The target is an AMP-binding enzyme C-terminal domain-containing protein from Bacteria candidate phyla.

Target sequence: METVIVQLEGVTGVCVYGVPDVKWGEAIKAVVEVKAGGRYTAQQVTDFVGSKIARFKRPHLVVFTDALPRTAEGAVDRDAVKAKFGASA

Starting antibody Fv, numbered sequentially along each chain: VH: QVQLPESGPRLVKPSETLSLTCSVSGESITSDMSAWTWIRQHPGKGLEWIGNIYSRGSTDYSPSLKTRLTISIDTSKNQFYLRLNSATAADTAVYYCARYFQLTELRVGGEDFDGVWGQGTTVTVSS VL: DIVMTQSPLSLPVTPGEPASISCRSSQSLLRTSGSSALDWYLQKPGQSPQLLIYLASIRASGVPDRFSGSGSGTYFTLKISRVEAEDVGVYYCMQFFNDVYTFGQGTKVEIK

Predicted structure:
């Protein structure tokens, strides 16, 4: 999923993780790093993923940011992303 | 509710610097996913984009104005600025500031964007 | 630079009738997502411009459903299914492909 979303123009980073959604389910959250002028909808990201991989593996919640938390080496810091952007839908 | 009043001198002499301020109220100018924008409209003409400054402080400038143009931000005053050096009569226009905002946390099928414009201020470049 | 060309430049309308405005770009505005990097604005008399349609086809919040956008790539259309008196003003398309924005010349819509 992450390798698909980064194909969108201006997307410079992605972090995908599961979060609790209502009392029964898990939702897929995608945190997408893009310049503020990038102008994507959550639906466009979801539809693009569905066009490239199985539809049922699409994100349910999209968060746009201009800065993903990163390690000193420049890699996306997945624990910091979950801490900053939350564990709920 | 976000408001974007423009201010600055209404008369600028040729060769001097055109300087405008956009004062932002109702939201922090450092809000994530905001593009802070200058646009102008020449007398009796259409809209012309000048440039953007983004939440992280980067800028995009109109190629035709880039060599004379500086857009900057002062977070302590919640303001962003237009400076256009070496003004000529061709810079006479109504100047607008605007914000284009993408909502940062979206469920699929929700609203994604808004756009807010200031009221505009007329600047005349004349000797 | 990407050139945006609107047609017509002047559009007299009768209330209750449909109206259509076209916008053509000198280069494709189509992105990898399948969306086109095009917005529509309305500037009513004496007012600042307002966003009507973004990404070629999505209505902005609070915009009536009589407004619709269509098109992709290089050719775009704004339609008003039944014109109302409040719809008068100048309509602009704007491209934002590659972070350089360009407006069309504008289409003035007036009641005849």
């Amino acid at each position: 999923m992450e390798t698909v979303i980064v194909q969108l123009e201006g997307v410079t980073g992605v972090c995908v993780y599961g979060v609790p959604d209502v009392k029964w389910g898990e939702a897929i959250k995608a945190v997408v790093e893009v310049k503020a002028g990038g102008r994507y909808t959550a639906q466009q990201v979801t539809d693009f993923v569905g066009s490239k991989i199985a539809r049922f593996k699409r994100p349910h919640l999209v968060v746009f940011t201009d800065a993903l938390p990163r390690t000193a080496e420049g890699a996306v810091d997945r624990d910091a992303v979950k801490a900053k952007f939350g564990a709920s839908a | 509710q976000v408001q974007l009043p423009e201010s600055g001198p209404r008369l600028v002499k040729p060769s001097e610097t055109l300087s405008l301020t956009c004062s932002v109220s109702g939201e922090s100018i450092t809000s994530d996913m905001s593009a802070w924008t200058w646009i102008r409209q020449h007398p009796g003409k259409g809209l012309e984009w000048i440039g953007n400054i983004y939440s992280r402080g980067s800028t995009d400038y109109s190629p035709s104005l880039k060599t004379r143009l500086t857009i900057s931000i002062d977070t302590s005053k919640n303001q962003f600025y237009l400076r256009l050096n070496s003004a000529t009569a061709a810079d006479t226009a109504v100047y607008y500031c605007a914000r284009y905002f993408q909502l940062t946390e979206l469920r699929v099928g929700g609203e994604d964007f808004d756009g807010v414009w200031g009221q505009g201020t007329t600047v005349t470049v004349s000797s | 630079d990407i050139v945006m060309t609107q047609s017509p430049l002047s559009l007299p309308v009768t209330p209750g009738e449909p109206a259509s405005i076209s916008c053509r770009s000198s280069q494709s505005l189509l992105r990898t997502s399948g969306s086109s990097a095009l917005d529509w604005y309305l500037q009513k008399p004496g007012q600042s411009p307002q966003l009507l349609i973004y990404l070629a086809s999505i209505r902005a919040s609070g915009v009536p459903d009589r407004f619709s956008g269509s098109g992709s790539g290089t050719y775009f259309t704004l339609k008003i299914s039944r014109v109302e008196a409040e719809d008068v003003g100048v309509y602009y398309c704007m491209q934002f492909f590659n972070d350089v924005y360009t407006f069309g010349q504008g289409t003035k819509v007036e009641i005849k």

Every structure and binding outcome here is a computer prediction, not a measurement.

Does the VH p.Asp32Pro/p.Ser58Met/p.Asp112Glu and VL p.Arg31Ser mutant bind more or less avidly than the starting design, our first incumbent? Far less avidly, the model predicts, and it finds no reliable pose. In the incumbent, VH Asp32 in CDR-H1 hydrogen-bonds to target Thr65 and the Asp66 backbone, while VL Arg31 in CDR-L1 bonds to the backbone of target Gly38 and Arg39. Proline cannot make side-chain hydrogen bonds and serine lacks arginine's reach, so either may be costly. VH Ser58 and Asp112 have no lasting contacts to lose.

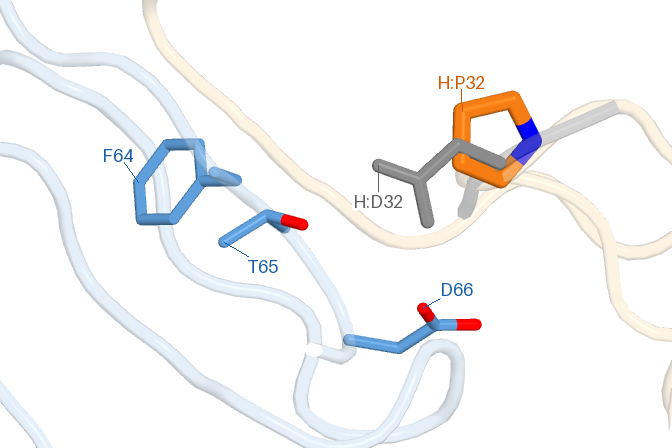
VH p.Asp32Pro overlaid on the incumbent's pose near target Phe64, Thr65 and Asp66, with the old side chain gray, the new one orange and the target blue. These views use one predicted model apiece and draw its polar contacts as dashes; the discussion ignores those that don't recur across predictions.

What is the net effect of VH p.Tyr54Gln/p.Ser58Phe/p.Thr104Ile with VL p.Thr32Asp? A large predicted loss, with no dependable pose. VH Tyr54 normally rests against target Lys35 and Ala36, and VH Thr104 pairs backbones with target Phe64. VL Thr32 packs against target Phe48 and bonds through its backbone to Glu9. Aspartate there would put one negative charge beside another, a plausible culprit among the four.

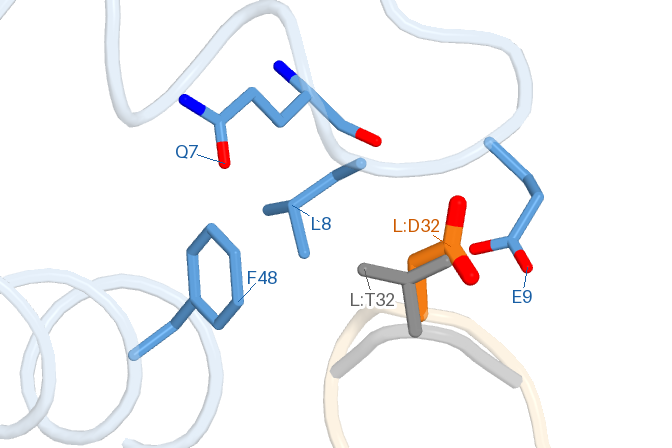
VL p.Thr32Asp overlaid on the incumbent's pose near target Leu8, Glu9 and Phe48.

Would VH p.Ser34Asn with VL p.Ala37Leu be a step backward? Yes, predicted binding worsens sharply and the pose becomes uncertain. VH Ser34 only grazes target Ala36, and VL Ala37 makes no lasting contact, so the contacts offer no explanation.

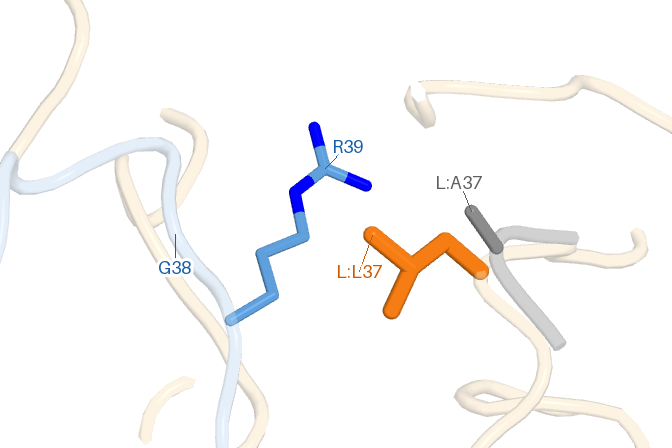
VL p.Ala37Leu overlaid on the incumbent's pose near target Gly38 and Arg39.

Can you tell whether VH p.Ser34Asn with VL p.Ser33Asp binds more or less avidly? Much less avidly in the model, which cannot place it with confidence. VL Ser33 lies against target Tyr40, where a charge may be unwelcome, though the recurring VH asparagine is equally suspect.

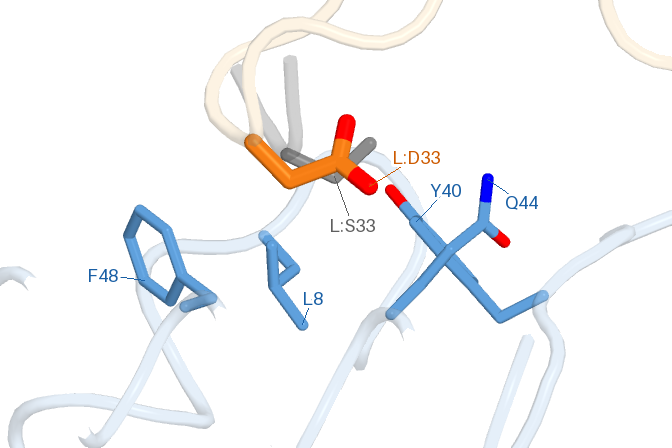
VL p.Ser33Asp near target Leu8, Tyr40, Gln44 and Phe48.

What does VH p.Phe101Lys/p.Leu103Gly do to binding overall? It brings a predicted net gain, and both mutations carry forward in a new incumbent. Neither CDR-H3 position holds the target steadily before or after, although Leu103 had brushed target Phe64. Elsewhere, VL Ser33 and Ser35 gain contacts with target Gln44, while VH Glu105 loses its salt bridge to target Lys29 and VH Val108 its backbone bond to target His60. Removing two greasy side chains may let the loop settle differently.

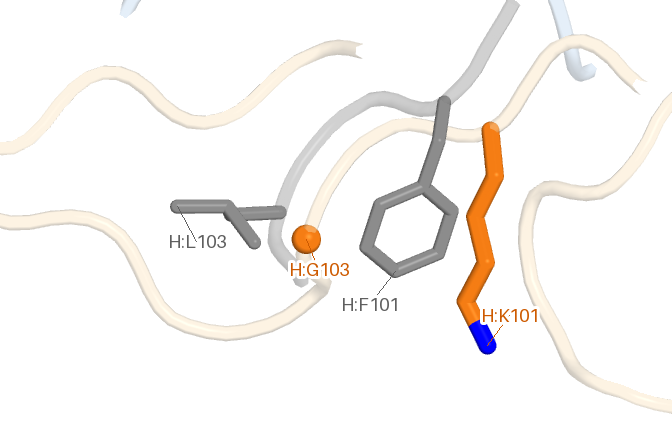
VH p.Phe101Lys and p.Leu103Gly, with no target residue near enough to draw.

Is VH p.Ser34Asn with VL p.Phe96Ser a step backward? Yes, a long one by prediction, leaving no trustworthy pose. VL Phe96 in CDR-L3 packs against target Arg39, and serine cannot replace an aromatic face beside an arginine. Yet all three mutants carrying VH Asn34 have fared this way, so the blame stays divided.

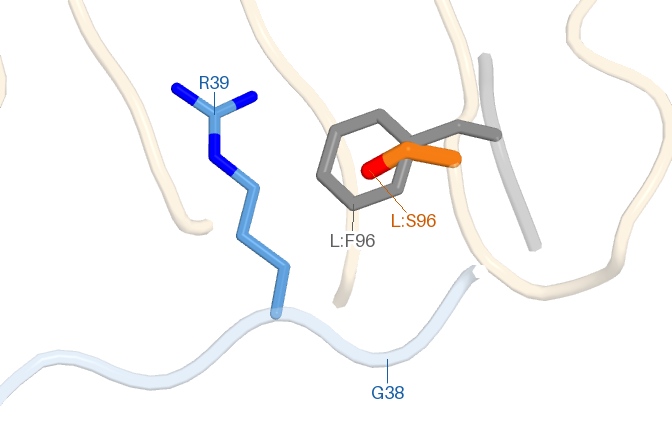
VL p.Phe96Ser near target Gly38 and Arg39.

Does VH p.Asp32Met/p.Arg56Glu/p.Arg107Thr with VL p.Asp39Asn bind more or less avidly than the incumbent? Far less avidly, as computed, with no settled pose. The mutations remove the partners in two salt bridges, VH Arg107 to target Asp21 and VL Asp39 to target Arg39. Methionine also cannot reproduce the hydrogen bonds of VH Asp32, and glutamate at VH 56, which contacts target Ala67, brings an acid close to target Asp66.

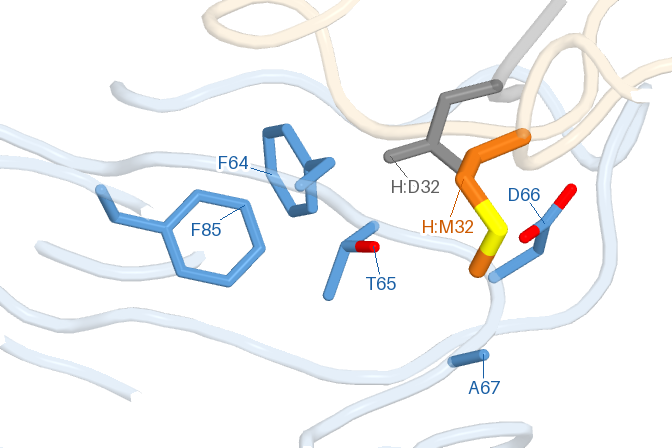
VH p.Asp32Met overlaid on the incumbent's pose near target Thr65, Asp66 and Ala67.

What is the net result of VH p.Gln102Asn/p.Arg107Ser/p.Phe113Leu with VL p.Asp39Glu? A net loss in predicted binding. VL Glu39 preserves the salt bridge to target Arg39, and VH Leu113 still packs there. The shorter VH Asn102 keeps its bond to the target Tyr40 backbone but stops packing against that residue, while VH Ser107 gives up the Asp21 bridge and most of its contact with target Leu61. These smaller side chains may fill the interface less well.

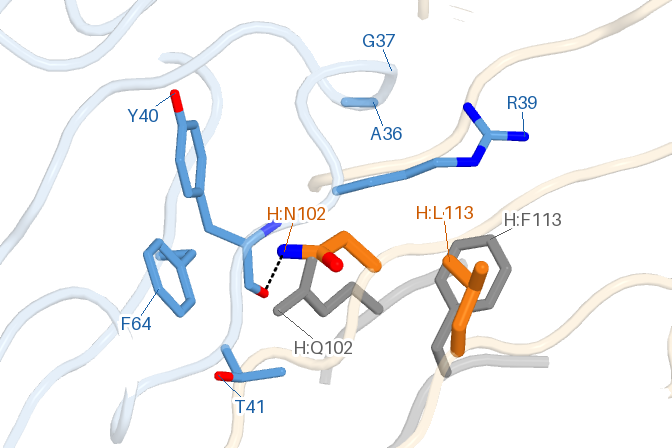
VH p.Gln102Asn and p.Phe113Leu near target Arg39, Tyr40 and Phe64.

Would VH p.Arg107Met with VL p.Arg31Tyr set the binder back? No, the prediction is more like standing still, and the incumbent stays. Methionine loses the bridge to target Asp21 but still packs against Leu61, suggesting that this charge pair is dispensable. VL Tyr31 trades hydrogen bonds to the target's Gly38 and Arg39 backbone for packing against Glu9. A new bond from VL Tyr101 to the target Gly37 backbone may help compensate.

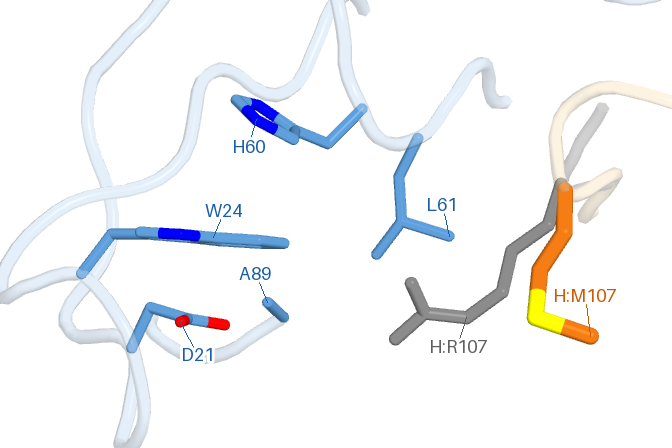
VH p.Arg107Met near target Asp21, His60 and Leu61.

Is the VH p.Ser34Arg/p.Glu105Pro mutant a more or less avid binder? About equally avid, the model says, so it is not kept. Arg34 skims target Ala36 and Asp66 just as serine does, so size alone is unlikely to explain the Asn34 results. Pro105 loses glutamate's packing against target Val63, and VH Leu106 loses its backbone bond to Val62, while VH Tyr100 gains packing against target Gly37 and Arg39. The changes may roughly cancel.

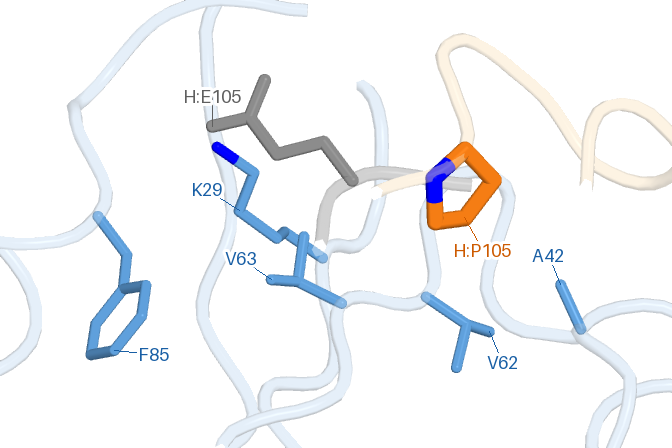
VH p.Glu105Pro near target Lys29, Val62 and Val63.

Where does VH p.Met33Tyr/p.Leu106Ile leave binding on balance? At a predicted net loss. Ile106 retains leucine's contacts with target Val62 and Phe64. Tyr33 adds hydrogen bonds to the backbone of target Val34 and Lys35 but loses methionine's contacts with Asp66, and neighboring VH Asp32 loses its bonds to target Thr65 and Asp66. The bulky ring may push CDR-H1 off its anchor, costing more than the new bonds return.

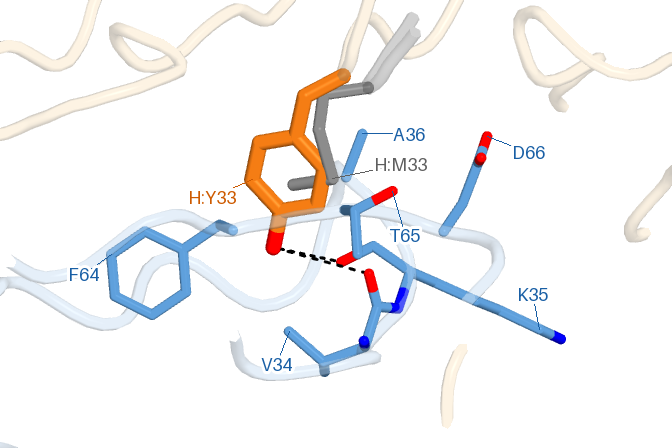
VH p.Met33Tyr near target Val34, Lys35, Thr65 and Asp66.

Would VH p.Leu106Phe with VL p.Ser35His be a backward move? No, predicted binding holds roughly level, and the incumbent remains. Phe106 keeps neither leucine's backbone bond to target Val62 nor its packing against Phe64, and VL His35 leans on target Gln44 where serine makes a hydrogen bond. Apparently none of those interactions is essential.

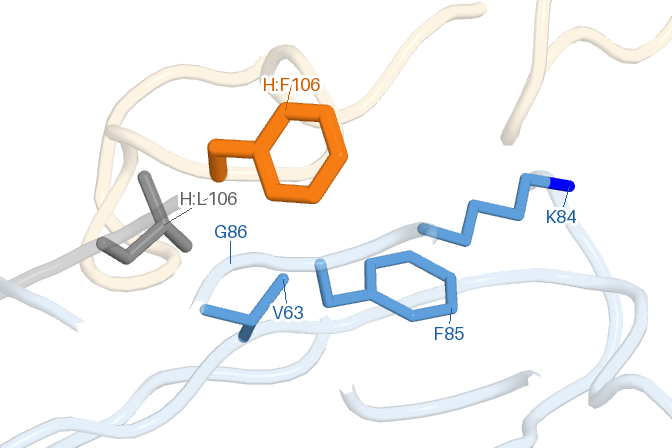
VH p.Leu106Phe near target Val63, Lys84 and Phe85, with the incumbent overlaid on the mutant's pose.

Would you expect VH p.Tyr54Glu/p.Leu106Trp to bind more or less avidly? Less avidly, according to the model. In CDR-H2, Glu54 exchanges tyrosine's packing against target Lys35 and Ala36 for a bond to the Ala36 backbone, but its charge comes close to target Asp66. Trp106 keeps the bond to target Val62 and shifts its packing from Phe64 to Leu61. Repulsion may contribute, though neither mutation is tested alone.

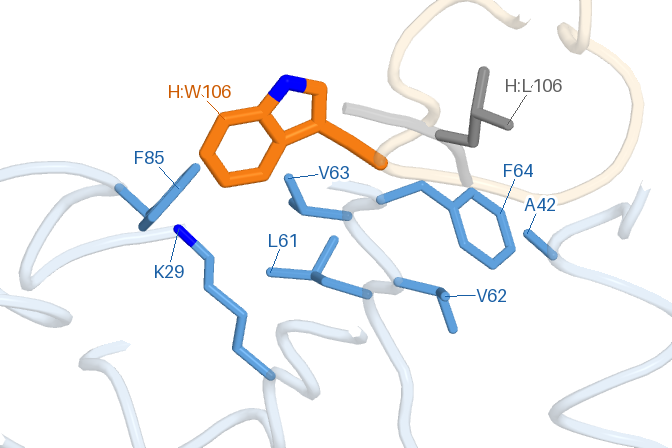
VH p.Leu106Trp near target Leu61, Val62 and Phe64.

What is the net effect of VH p.Asp32Ser/p.Phe113Lys with VL p.Arg31Val/p.Phe96Leu? A steep predicted loss, without a credible pose. Three of these positions contact target Arg39. Both phenylalanine rings go, lysine brings a like charge, and valine cannot make the side-chain bonds of VL Arg31. Serine may also be a poor substitute for VH Asp32 at target Thr65 and Asp66.

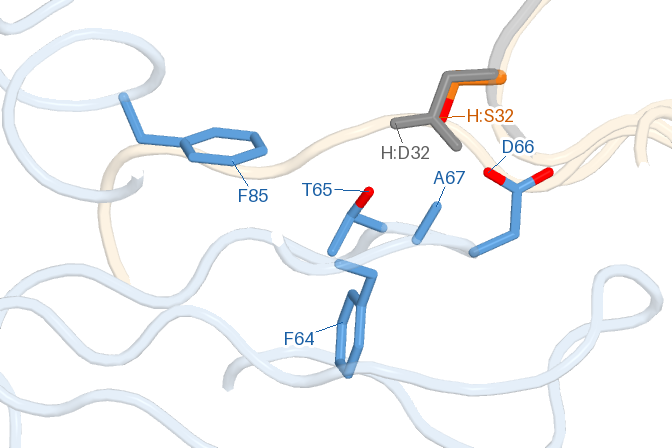
VH p.Asp32Ser near target Thr65, Asp66 and Ala67.

Does VH p.Tyr100Ser/p.Glu111Asp with VL p.Thr32Ser/p.Phe96Ile take the binder backward? Yes, modelled binding falls a long way and the pose is unresolved. VH Tyr100 grazes target Arg39, while VH Glu111 packs against target Thr41 and VL Thr32 against target Glu9, and each is shortened. VL Phe96 has now given way to serine, leucine and isoleucine in three heavy losses, hinting that its ring matters.

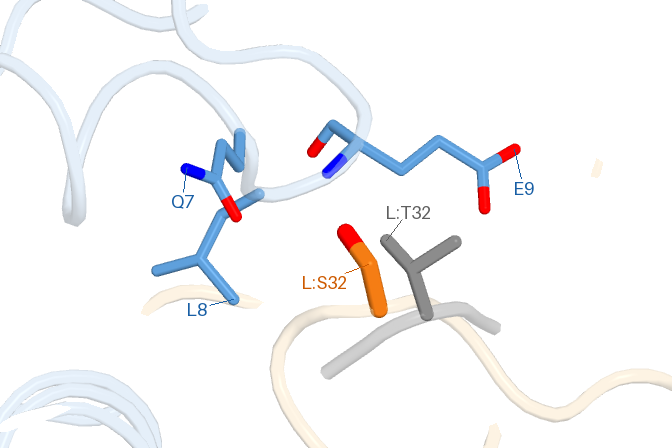
VL p.Thr32Ser overlaid on the incumbent's pose near target Gln7, Leu8 and Glu9.

Will VH p.Asp32Arg/p.Ala35Thr with VL p.Thr32Glu/p.Ser33Gln bind more or less avidly? Far less avidly, by prediction. VH Arg32 turns a like-charge pairing with target Asp66 into a salt bridge, but forfeits aspartate's hydrogen bonds. VH Thr35 loses alanine's packing against target Ala36, and VL Glu32 loses threonine's bonds to target Glu9, although VL Gln33 adds contact with target Leu8. One new charge pair seems unable to repay so many lost close contacts.

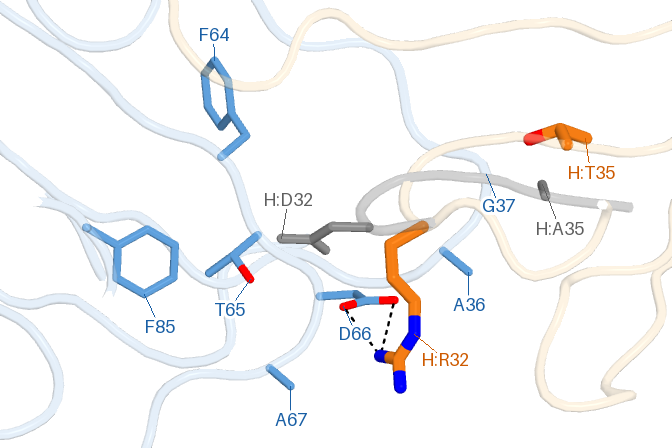
VH p.Asp32Arg and p.Ala35Thr near target Ala36, Thr65 and Asp66.

What net change comes from VH p.Met33Gly/p.Tyr54Asp/p.Leu106Tyr/p.Gly115Ala? A net gain in predicted binding, making this mutant the incumbent. Gly33 sheds methionine's broad packing, keeps its backbone bond to target Asp66 and adds one to Gly37. Asp54 and Tyr106 make only glancing contacts, and Ala115 no lasting one. Meanwhile, VH Arg56 gains a salt bridge to target Asp66, and VH Gln102 packs against target Gly38 and Phe64. Less bulk at VH 33 and 54 may let the target's loop approach more closely, though no single mutation can claim the credit.

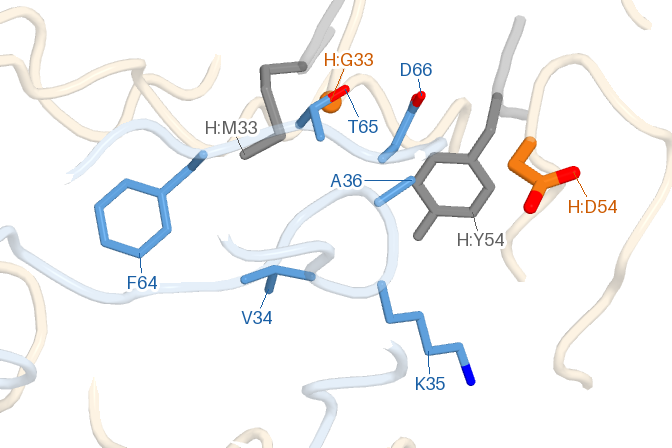
VH p.Met33Gly and p.Tyr54Asp near target Lys35, Ala36 and Asp66.

Would VH p.Glu105Leu with VL p.Ser35Lys/p.Asp39Gln/p.Leu55Ile be a step backward? Yes, predicted binding drops sharply, with no firm pose. VH Glu105 and VL Ser35 hardly reach the target, but VL Leu55 packs against target Arg39 and VL Asp39 forms a salt bridge with it. Neutral glutamine cannot supply that charge, making it a likely contributor.

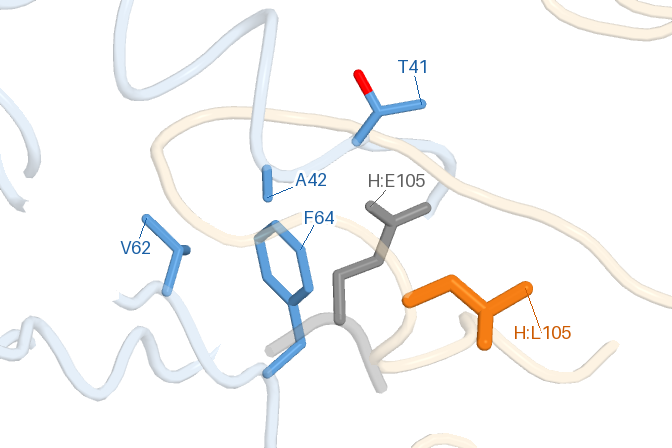
VH p.Glu105Leu overlaid on the incumbent's pose near target Ala42, Val62 and Phe64.

The best design overall carries VH p.Met33Gly/p.Tyr54Asp/p.Phe101Lys/p.Leu103Gly/p.Leu106Tyr/p.Gly115Ala with VL unchanged. It is predicted to bind far better than the start, with moderate confidence in its interface.

Final sequences: VH: QVQLPESGPRLVKPSETLSLTCSVSGESITSDGSAWTWIRQHPGKGLEWIGNIDSRGSTDYSPSLKTRLTISIDTSKNQFYLRLNSATAADTAVYYCARYKQGTEYRVGGEDFDAVWGQGTTVTVSS VL: DIVMTQSPLSLPVTPGEPASISCRSSQSLLRTSGSSALDWYLQKPGQSPQLLIYLASIRASGVPDRFSGSGSGTYFTLKISRVEAEDVGVYYCMQFFNDVYTFGQGTKVEIK

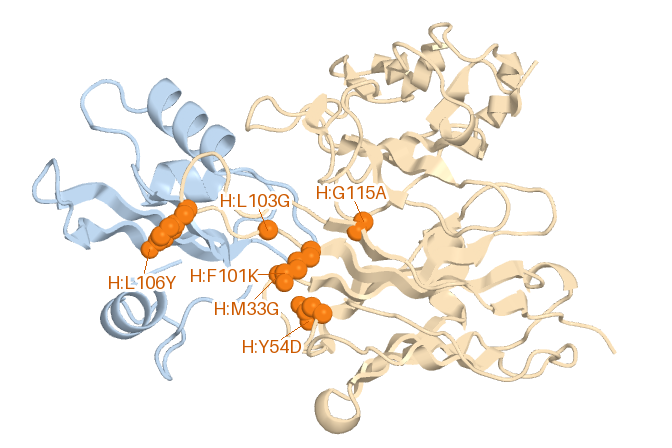
The whole final complex, with the target pale blue, the binder pale orange and the side chains that differ from the start as orange spheres.

What, then, does this target want? The predictions favor surrounding target Arg39 with an acid at VL 39, aromatic rings at VL 96, VH 100 and VH 113, and leucine at VL 55. Target Lys35 pairs with the acids VH Asp60 and VL Asp99. Target Thr65 and Asp66 suit the short hydrogen-bonding VH Asp32, with VH Arg56 supplying positive charge. The backbone of the target's Gly37 to Tyr40 loop takes bonds from VH Gly33, VH Gln102 and VL Arg31, while VL Thr32 fits against target Leu8, Glu9 and Phe48. VH 105 to 107 appear more forgiving.

The predictions argue against replacing VH Asp32, VL Thr32 or VL Phe96, neutralizing VL Asp39, or placing tyrosine at VH 33 or asparagine at VH 34. Because every mutant combines several mutations, each of these preferences remains an inference.